Scientist: An aspartate on a helix of our target, Signal peptide-containing protein, sits where the CDR2 and CDR3 loops of a designed nanobody meet.

The target sequence is: MKLKILTLTISTLMLLGGCTKQAEPEAAEVDYKAQFEESDRKIGEFLDQLDNPNTPQDVKVKILCHDYPEVYKTQYMPALIKISPKPYTEEKLLSDLKSATDYYKDAFGIKCNQ

The starting nanobody is: DVQLVESGGGLVQPGGSLRLSCAASGFTVNDYAMGWFRQAPGKEREFIGAISPFTSNTYYAVSEKGRFTISRDNSKNTLYLQMNSLRPEDTAVYYCAASSAPPRRFLRENVDYWGQGTLVTVSS

Computed backbone of the complex, before any changes:
Amino acid sequence: MKLKILTLTISTLMLLGGCTKQAEPEAAEVDYKAQFEESDRKIGEFLDQLDNPNTPQDVKVKILCHDYPEVYKTQYMPALIKISPKPYTEEKLLSDLKSATDYYKDAFGIKCNQ
Amino acid sequence: DVQLVESGGGLVQPGGSLRLSCAASGFTVNDYAMGWFRQAPGKEREFIGAISPFTSNTYYAVSEKGRFTISRDNSKNTLYLQMNSLRPEDTAVYYCAASSAPPRRFLRENVDYWGQGTLVTVSS
């Protein structure tokens, strides 16, 4: 069964009122707690797949080399820093990402296209 | 100064339940990944599970049994481990842990603060 990749959809409720002097307001209010919670959940799903011995190797490669770092850097890390910058700095969180992904890369013999 | 103090350990019969508490001081438990480890005699300290900061998202190592539940009470700055259907092999010292590492891979090497541990003995 193919892994479903669900992209959260929509700020498409933006309809033109005819006049197009738009602000970009529909994307301006980011709920960082909701963003953190959802990205934390997605990362959990990536880790569950990596820990599942039945997960195909090509799926593990995609997770480790692309999906996990992408969600982490674009959603998880920015939200966490915004919510609580005291313990969570960009340098610390990038180091944690490297440590976590290196663990799996070593275990599976995966080298990403650097 | 940061401290984590576990309590609630003790002697329990097989099939029984215990709730462990971990009272934190010097930081806010909601701001950290919080988790539980245990160490059986002669074994390495092993991860049980963790709860993410700011959310109720939890993660458990080997959860096929569904016997343990982690929760957090922010008003008391306290982490809990509810243990049900206890077996003699659950006998161990249980440790509370706090980390600013990614909560889903809460490794022993990533722990920033450890509690002193509380002993749980499940009699055979």
């Amino acid at each position: 069964m193919k892994l479903k990749i669900l992209t959260l959809t929509i700020s498409t409720l933006m309809l033109l009122g005819g006049c197009t002097k738009q602000a970009e307001p529909e994307a301006a209010e980011v709920d960082y707690k909701a963003q953190f919670e959802e990205s934390d959940r997605k990362i959990g799903e990536f880790l569950d797949q990596l820990d599942n011995p039945n997960t195909p190797q090509d799926v593990k490669v995609k997770i480790l080399c692309h999906d996990y770092p992408e969600v982490y850097k674009t959603q998880y890390m920015p939200a966490l820093i915004k919510i609580s910058p005291k313990p969570y700095t960009e340098e610390k969180l990038l180091s944690d990402l490297k440590s976590a992904t290196d663990y799996y890369k070593d275990a599976f013999g995966i080298k990403c296209n650097q | 100064d940061v401290q984590l103090v576990e309590s609630g350990g003790g002697l329990v019969q097989p099939g029984g339940s215990l709730r462990l508490s971990c009272a934190a001081s010097g930081f806010t438990v909601n701001d950290y990944a919080m988790g539980w480890f245990r160490q059986a005699p002669g074994k390495e300290r092993e991860f049980i599970g963790a709860i993410s900061p700011f959310t109720s998202n939890t993660y458990y190592a080997v959860s096929e049994k569904g016997r343990f539940t982690i929760s957090r009470d922010n008003s008391k700055n306290t982490l809990y481990l509810q243990m049900n259907s206890l077996r003699p092999e659950d006998t161990a010292v249980y440790y509370c842990a706090a980390s600013s590492a990614p909560p889903r891979r809460f490794l022993r090497e990533n722990v920033d603060y450890w509690g002193q541990g509380t002993l749980v003995t499940v009699s055979s």

Numbering runs sequentially along each chain, not by an antibody scheme. What surrounds that aspartate?

Colleague: It is target Asp40, which hydrogen bonds with binder Ser52 and Asn57 and forms a salt bridge with binder Arg104. Nearby, binder Phe54 rests on target Phe36, Leu80, Ile83 and Ser84. All the structures and outcomes here come from computation, not from measurement.

Scientist: What does R105I do in CDR3?

Colleague: It is predicted to be tolerated, without gain, so the start remains the working design. The arginine's hydrogen bond to target Tyr103 gives way to isoleucine packing against target Asp96 and Ala100, and the binder shifts position. The new contacts may offset the loss.

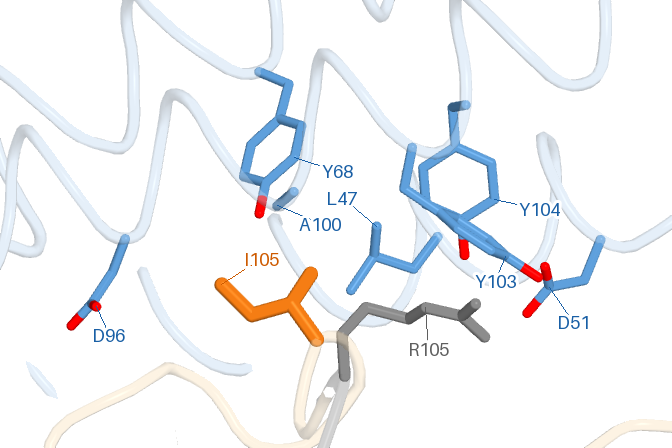
R105I is shown with the old side chain in gray, the new one in orange, and target residues including Asp96, Ala100 and Tyr103 in blue. Only one of the repeated predictions is pictured each time, with dashes for its possible hydrogen bonds; the text counts only contacts that most of the models share.

Scientist: And R105H, with P53A in CDR2?

Colleague: This variant is expected to be neutral and is not kept. Binder His105 trades target Tyr103 for a hydrogen bond to Tyr68 and contact with Ala100. Binder Ala53 only grazes target Phe36, where the proline packs, and binder Phe54 loses that partner. Gains and losses may cancel.

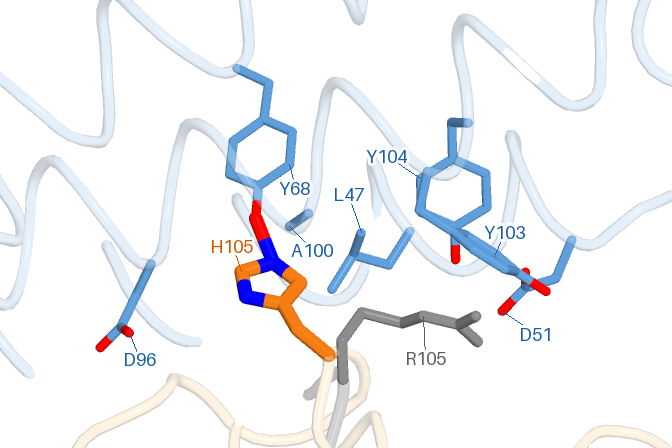
R105H is shown with target Tyr68, Ala100 and Tyr103.

Scientist: What about S52D in CDR2?

Colleague: It is predicted to be severely damaging, and serine stays. Serine hydrogen bonds to target Asp40, whereas the variant has no reliable placement. Repulsion between neighboring carboxylates is a likely cause.

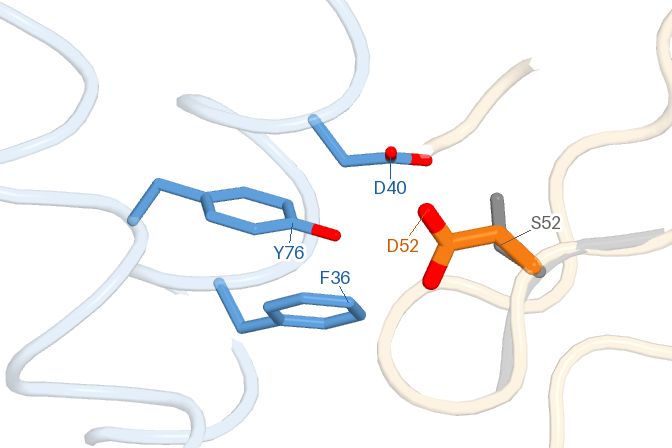
S52D is overlaid on the earlier design's pose beside target Phe36, Asp40 and Tyr76.

Scientist: How about D31T in CDR1 with T55R in CDR2?

Colleague: The pair is expected to hurt greatly and is dropped. Binder Asp31 has a backbone hydrogen bond to target Tyr88, and Thr55 lies against target Phe36 and Glu37. The variant's pose is too uncertain to read. Arginine might crowd the helix, but neither mutation is isolated.

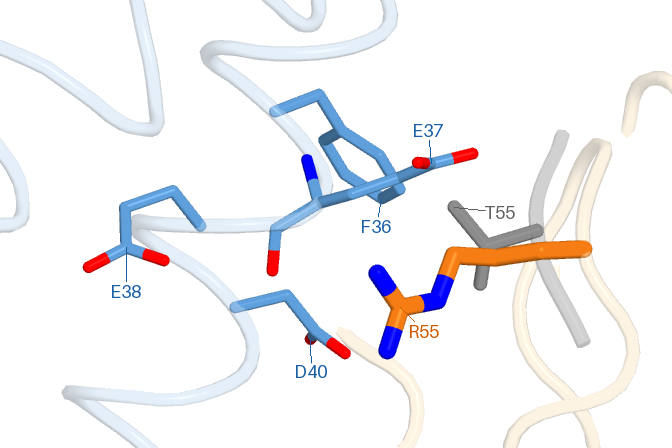
T55R is shown with target Phe36, Glu37 and Asp40.

Scientist: What if T55S accompanies P102R in CDR3?

Colleague: That is predicted to be tolerated, leaving the working design as it is. Serine keeps target Glu37 but loses Phe36. Binder position 102 leaves target Asp96 to bond with Asp40 and touch Ile43 and Tyr76. Binder Arg104 meanwhile switches its salt bridging from target Asp40 to Asp48 and Asp51, so one arginine seems merely to displace another.

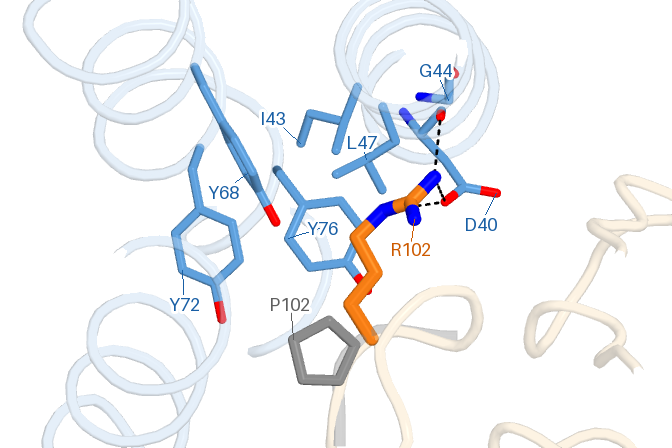
P102R is shown with target Asp40, Ile43 and Tyr76.

Scientist: What comes of D31L in CDR1 and N57H in CDR2?

Colleague: Together they are predicted to stabilize the complex, giving a new working design. Leucine keeps the backbone bond to target Tyr88. Histidine loses asparagine's bond to the target Glu37 backbone, but still bonds to Asp40 and lays its ring against Glu37 and Arg41. Elsewhere, binder Ser100 gains a backbone bond to target Lys92, while binder Pro53 and Arg104 lose packing. A ring that both packs and bonds may suit this helix, though this variant cannot apportion credit.

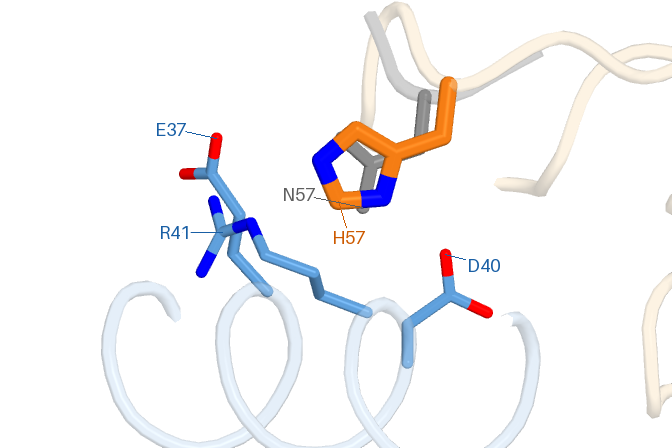
N57H is shown with target Glu37, Asp40 and Arg41.

Scientist: And F54G in CDR2?

Colleague: It is predicted to destabilize the complex severely, so phenylalanine stays. Its ring covers target Phe36, Leu80, Ile83 and Ser84, and with glycine no dependable pose emerges. Glycine probably leaves this largely hydrophobic patch bare and may loosen the loop.

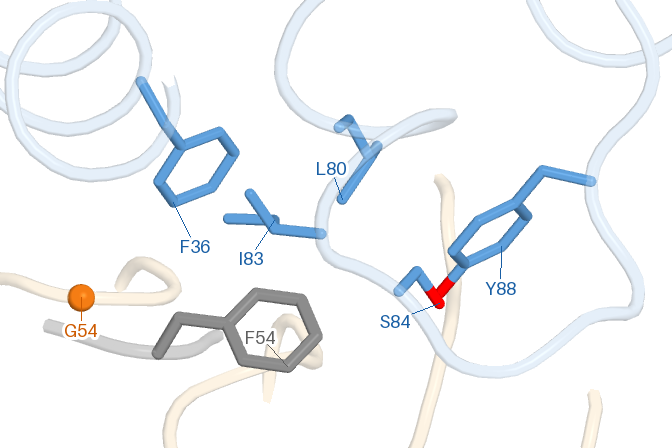
F54G is shown with target Phe36, Leu80, Ile83 and Ser84.

Scientist: How does S100L fare in CDR3?

Colleague: It is expected to hurt and is set aside. Serine's side-chain and backbone hydrogen bonds to target Lys92 give way to a backbone bond to Tyr88, while binder Leu31 and Pro102 lose their contacts with that tyrosine. A greasy side chain may fit poorly beside the lysine.

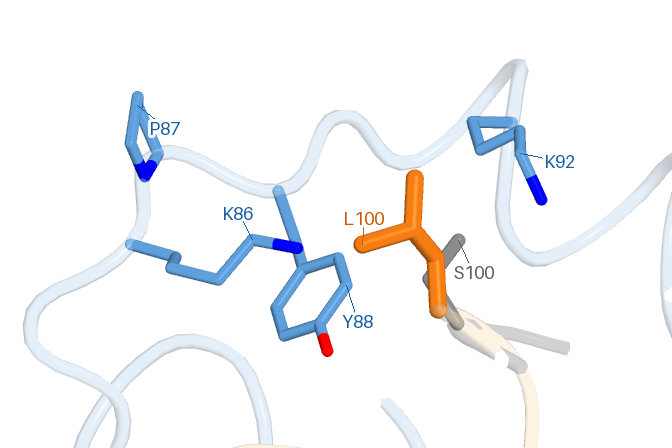
S100L is shown with target Lys86, Tyr88 and Lys92.

Scientist: What about L31Y, P53M, S100E and P102V, spanning all three loops?

Colleague: The combination is predicted to be advantageous and becomes the working design. Binder Tyr31 leaves target Tyr88 to rest on Pro85 and make a backbone bond to Lys86. Binder Met53 packs against target Phe36, which the proline by now only brushes. Binder Glu100 loses serine's bonds to target Lys92, and of the proline's target partners Tyr76, Tyr88 and Leu93, binder Val102 keeps just Tyr76. Better coverage around target Phe36 and Pro85 may outweigh those losses, but no single mutation can claim the gain.

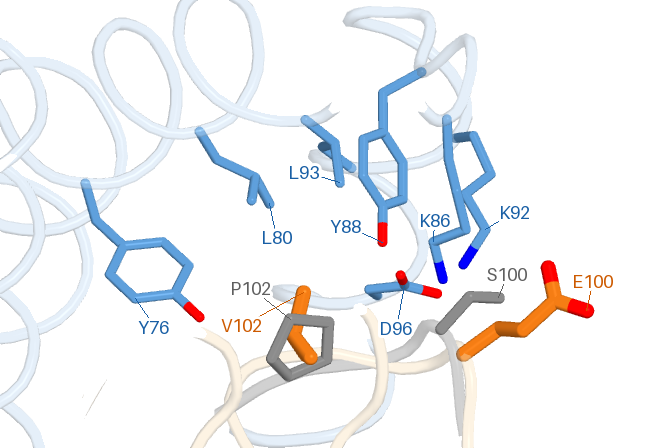
P102V and S100E are shown with target Tyr76, Tyr88, Lys92 and Leu93.

Scientist: What happens with Y32Q in CDR1 and F54M in CDR2?

Colleague: They are predicted to be highly damaging, and neither is kept. Binder Tyr32 leans on target Lys86, and binder Phe54 covers its hydrophobic patch, now including target Pro85. The variant cannot be placed with confidence. Flexible chains may substitute poorly for these rings, though either mutation could be responsible.

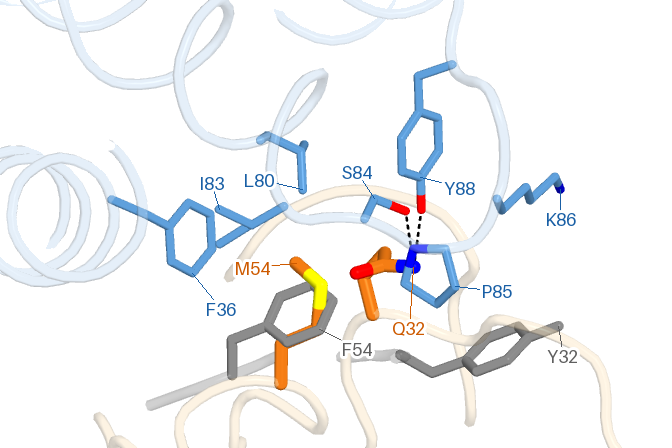
F54M and Y32Q are shown with target Phe36, Leu80, Pro85 and Lys86.

Scientist: And P103I in CDR3?

Colleague: This is expected to help, and it joins the working design. Proline contacts target Ile43, Tyr68 and Tyr76, yet isoleucine has no consistent partner, so its own contacts do not explain the result. Binder Val102 gains target Leu80 and Tyr88, and binder Thr55 bonds to target Asp40, although binder Arg105 loses target Asp51 and Tyr104. Removing proline's backbone constraint may let the neighboring valine settle better.

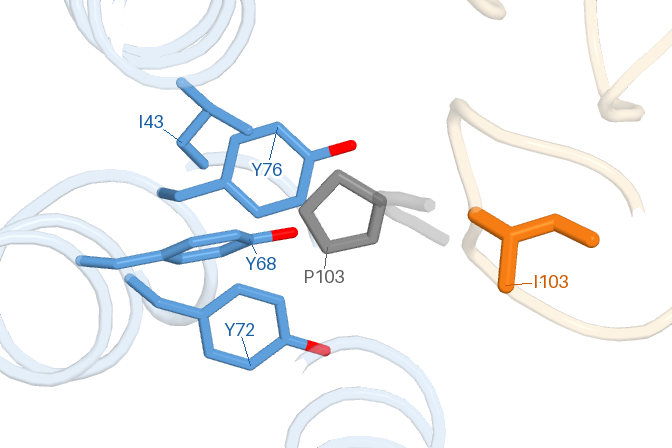
P103I is shown with target Ile43, Tyr68, Tyr72 and Tyr76.

Scientist: How about Y31F, Y59H, V102G and R105S, across the three loops?

Colleague: The set is predicted to destabilize the complex greatly and is discarded. Binder Phe31 keeps target Pro85 but not Lys86. Binder His59 keeps a bond to target Asp51 but loses Leu47 and Tyr104. Glycine gives up nearly all of valine's packing among target Tyr76, Leu80, Tyr88 and Leu93, and serine loses arginine's hold on target Tyr103. Smaller side chains probably bury too little surface, with their individual shares unknown.

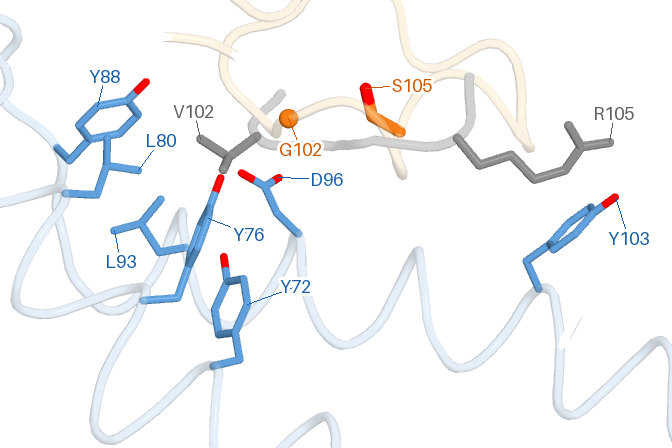
V102G and R105S are shown with target Tyr76, Leu80, Tyr88, Leu93 and Tyr103.

Scientist: What does Y31R do in CDR1?

Colleague: It is predicted to be damaging, so tyrosine remains. Arginine touches target Pro85 but no longer Lys86, and binder Arg105 loses its hydrogen bond to target Tyr103. A positive charge may be less welcome than a ring beside that lysine.

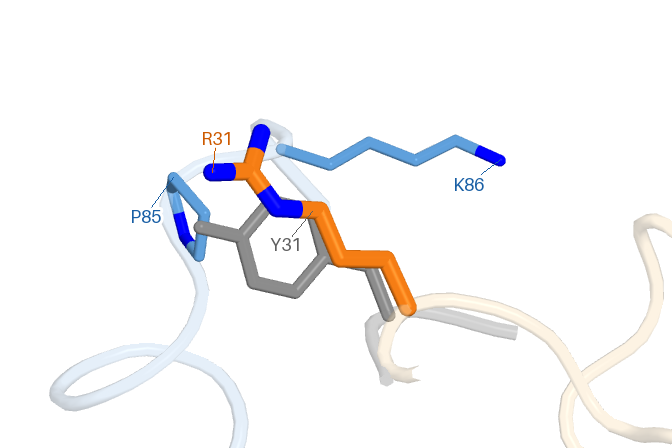
Y31R is shown with target Pro85 and Lys86.

Scientist: And Y32S in CDR1 with H57Y in CDR2?

Colleague: They are expected to hurt badly and are not carried forward. In the working design, binder Tyr32 meets target Lys86 and binder His57 bonds to target Asp40, but the variant yields no trustworthy pose. Serine may be too small or tyrosine too long, and the pairing leaves that unresolved.

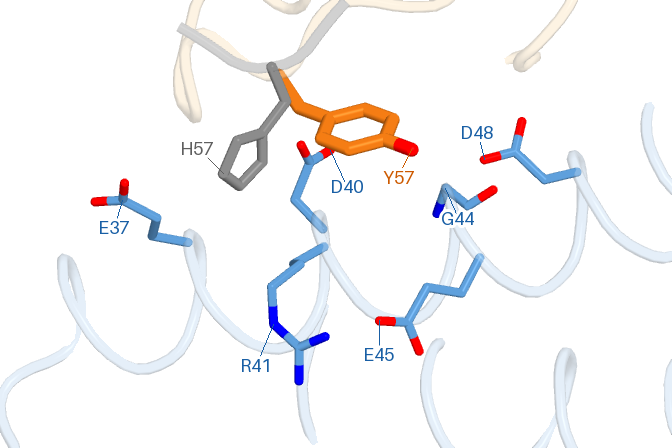
H57Y is overlaid on the earlier design's pose beside target Glu37, Asp40 and Arg41.

Scientist: What of Y59F in CDR2, with E100D, R104K and L107P in CDR3?

Colleague: These are predicted to be tolerated, with no change to the working design. Binder Asp100 keeps the salt bridge to target Lys86 and backbone bond to Lys92 that glutamate now makes, and binder Lys104 still pairs with target Asp40. Phenylalanine retains target Leu47 but, lacking a hydroxyl, loses the bonds to Asp51 and Tyr104. Proline only skims target Tyr103, where leucine packs. Conserved charges, plus new contacts from binder Ile103 to target Asp96 and Ala100, may cushion the losses.

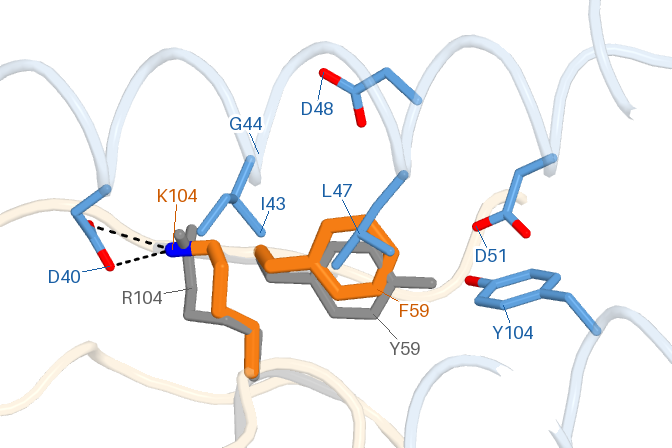
R104K and Y59F are shown with target Asp40, Leu47, Asp51 and Tyr104.

Scientist: What if Y31D and H57N restore the starting residues in CDR1 and CDR2?

Colleague: That is predicted to destabilize the complex, so neither is adopted. Aspartate still touches target Pro85, with a backbone bond to Lys86 in place of packing. Asparagine bonds to target Asp40 and the Glu37 backbone but lacks histidine's packing. Binder Met53 also loses target Leu80, and binder Thr55 its bond to target Asp40. Losing either ring could matter.

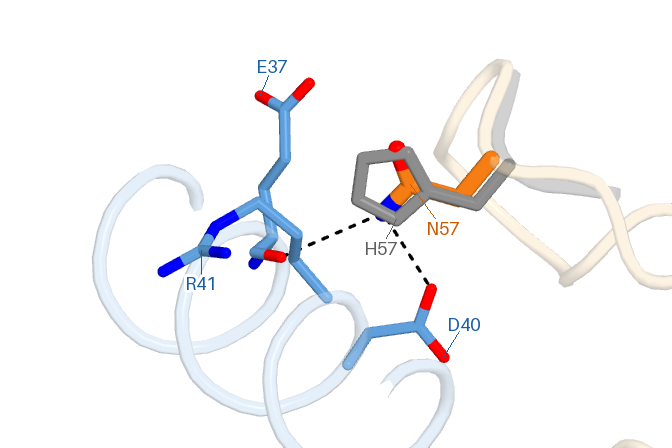
H57N is shown with target Glu37, Asp40 and Arg41.

Scientist: And H57N alone?

Colleague: It is expected to hurt by itself, and histidine stays. Asparagine again bonds to target Asp40 and the Glu37 backbone without packing against Glu37, Asp40 or Arg41, and binder Arg105 loses its bond to target Tyr103. This isolates position 57 and suggests that the ring offers something beyond its hydrogen bond.

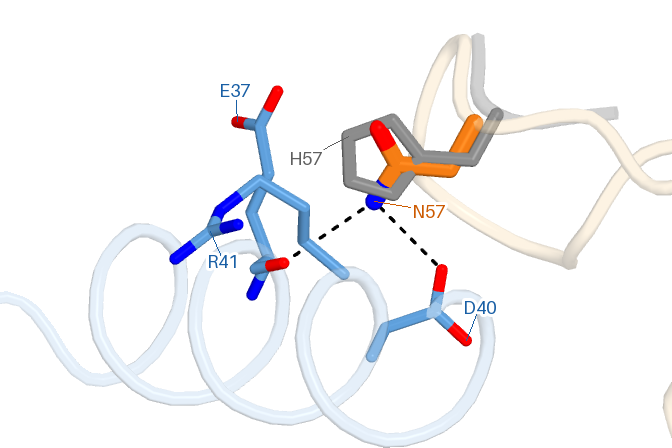
H57N is shown beside target Glu37, Asp40 and Arg41.

Scientist: What about T55R in CDR2, with A101P, V102L and I103L in CDR3?

Colleague: The variant is predicted to be strongly damaging and is dropped. Arginine keeps target Glu37 but loses threonine's contacts with Phe36 and Asp40. Binder position 101, previously scarcely engaged, takes over target Leu80 and Tyr88, while binder Leu102 leaves that pocket to lie against target Asp96. Binder Leu103 finds target Tyr68 and Tyr72. The whole binder shifts, and its Phe54 loses target Leu80, Ser84 and Pro85. That displacement may be the main cost, though it cannot be traced to one mutation.

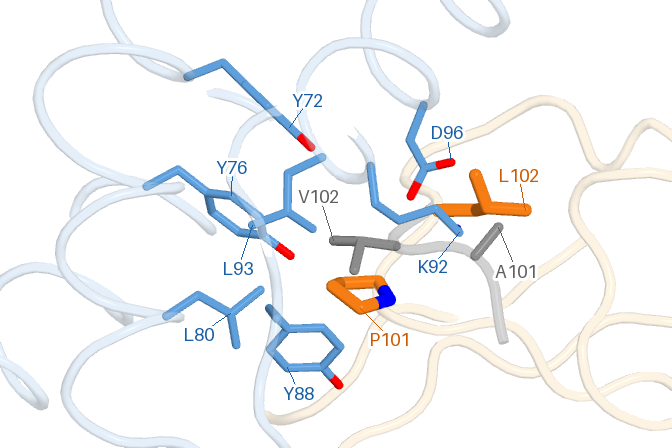
V102L and A101P are shown with target Tyr76, Leu80, Tyr88 and Asp96.

Scientist: Where does that leave the design?

Colleague: The best overall carries D31Y, P53M, N57H, S100E, P102V and P103I. Its modelled interface is confident, and it is predicted to be far better than the start.

Its sequence is: DVQLVESGGGLVQPGGSLRLSCAASGFTVNYYAMGWFRQAPGKEREFIGAISMFTSHTYYAVSEKGRFTISRDNSKNTLYLQMNSLRPEDTAVYYCAASEAVIRRFLRENVDYWGQGTLVTVSS

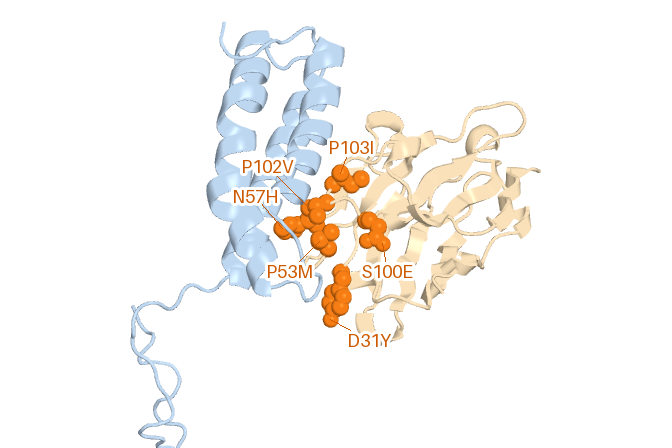
The whole final complex is shown with the target in pale blue, the binder in pale orange, and side chains that differ from the start as orange spheres.

Scientist: So what does this target want from a binder?

Colleague: Around target Asp40, the predictions favor hydrogen bond donors and a positive charge: small binder Ser52 and Thr55, a His57 that also packs, and arginine or perhaps lysine at 104.

They also favor hydrophobic cover, with binder Phe54 and Met53 over target Phe36 and Leu80, and binder Val102 among target Tyr76, Leu80, Tyr88 and Leu93. Beside that valine, isoleucine is preferred to proline at 103, apparently for the loop's shape.

Near target Pro85 and Lys86, the favored design has tyrosines at binder positions 31 and 32 and an acidic residue at 100. Binder Tyr59, Arg105 and Leu107 meet the surface around target Asp51, Tyr103 and Tyr104, and each can change in some variants at little predicted cost.

The predictions argue against aspartate at binder position 52, glycine at 54, asparagine at 57, leucine at 100 and arginine at 31. Less certainly, because the mutations come in groups, they disfavor arginine at 55, losing the ring at 32, and shrinking several contacting side chains at once.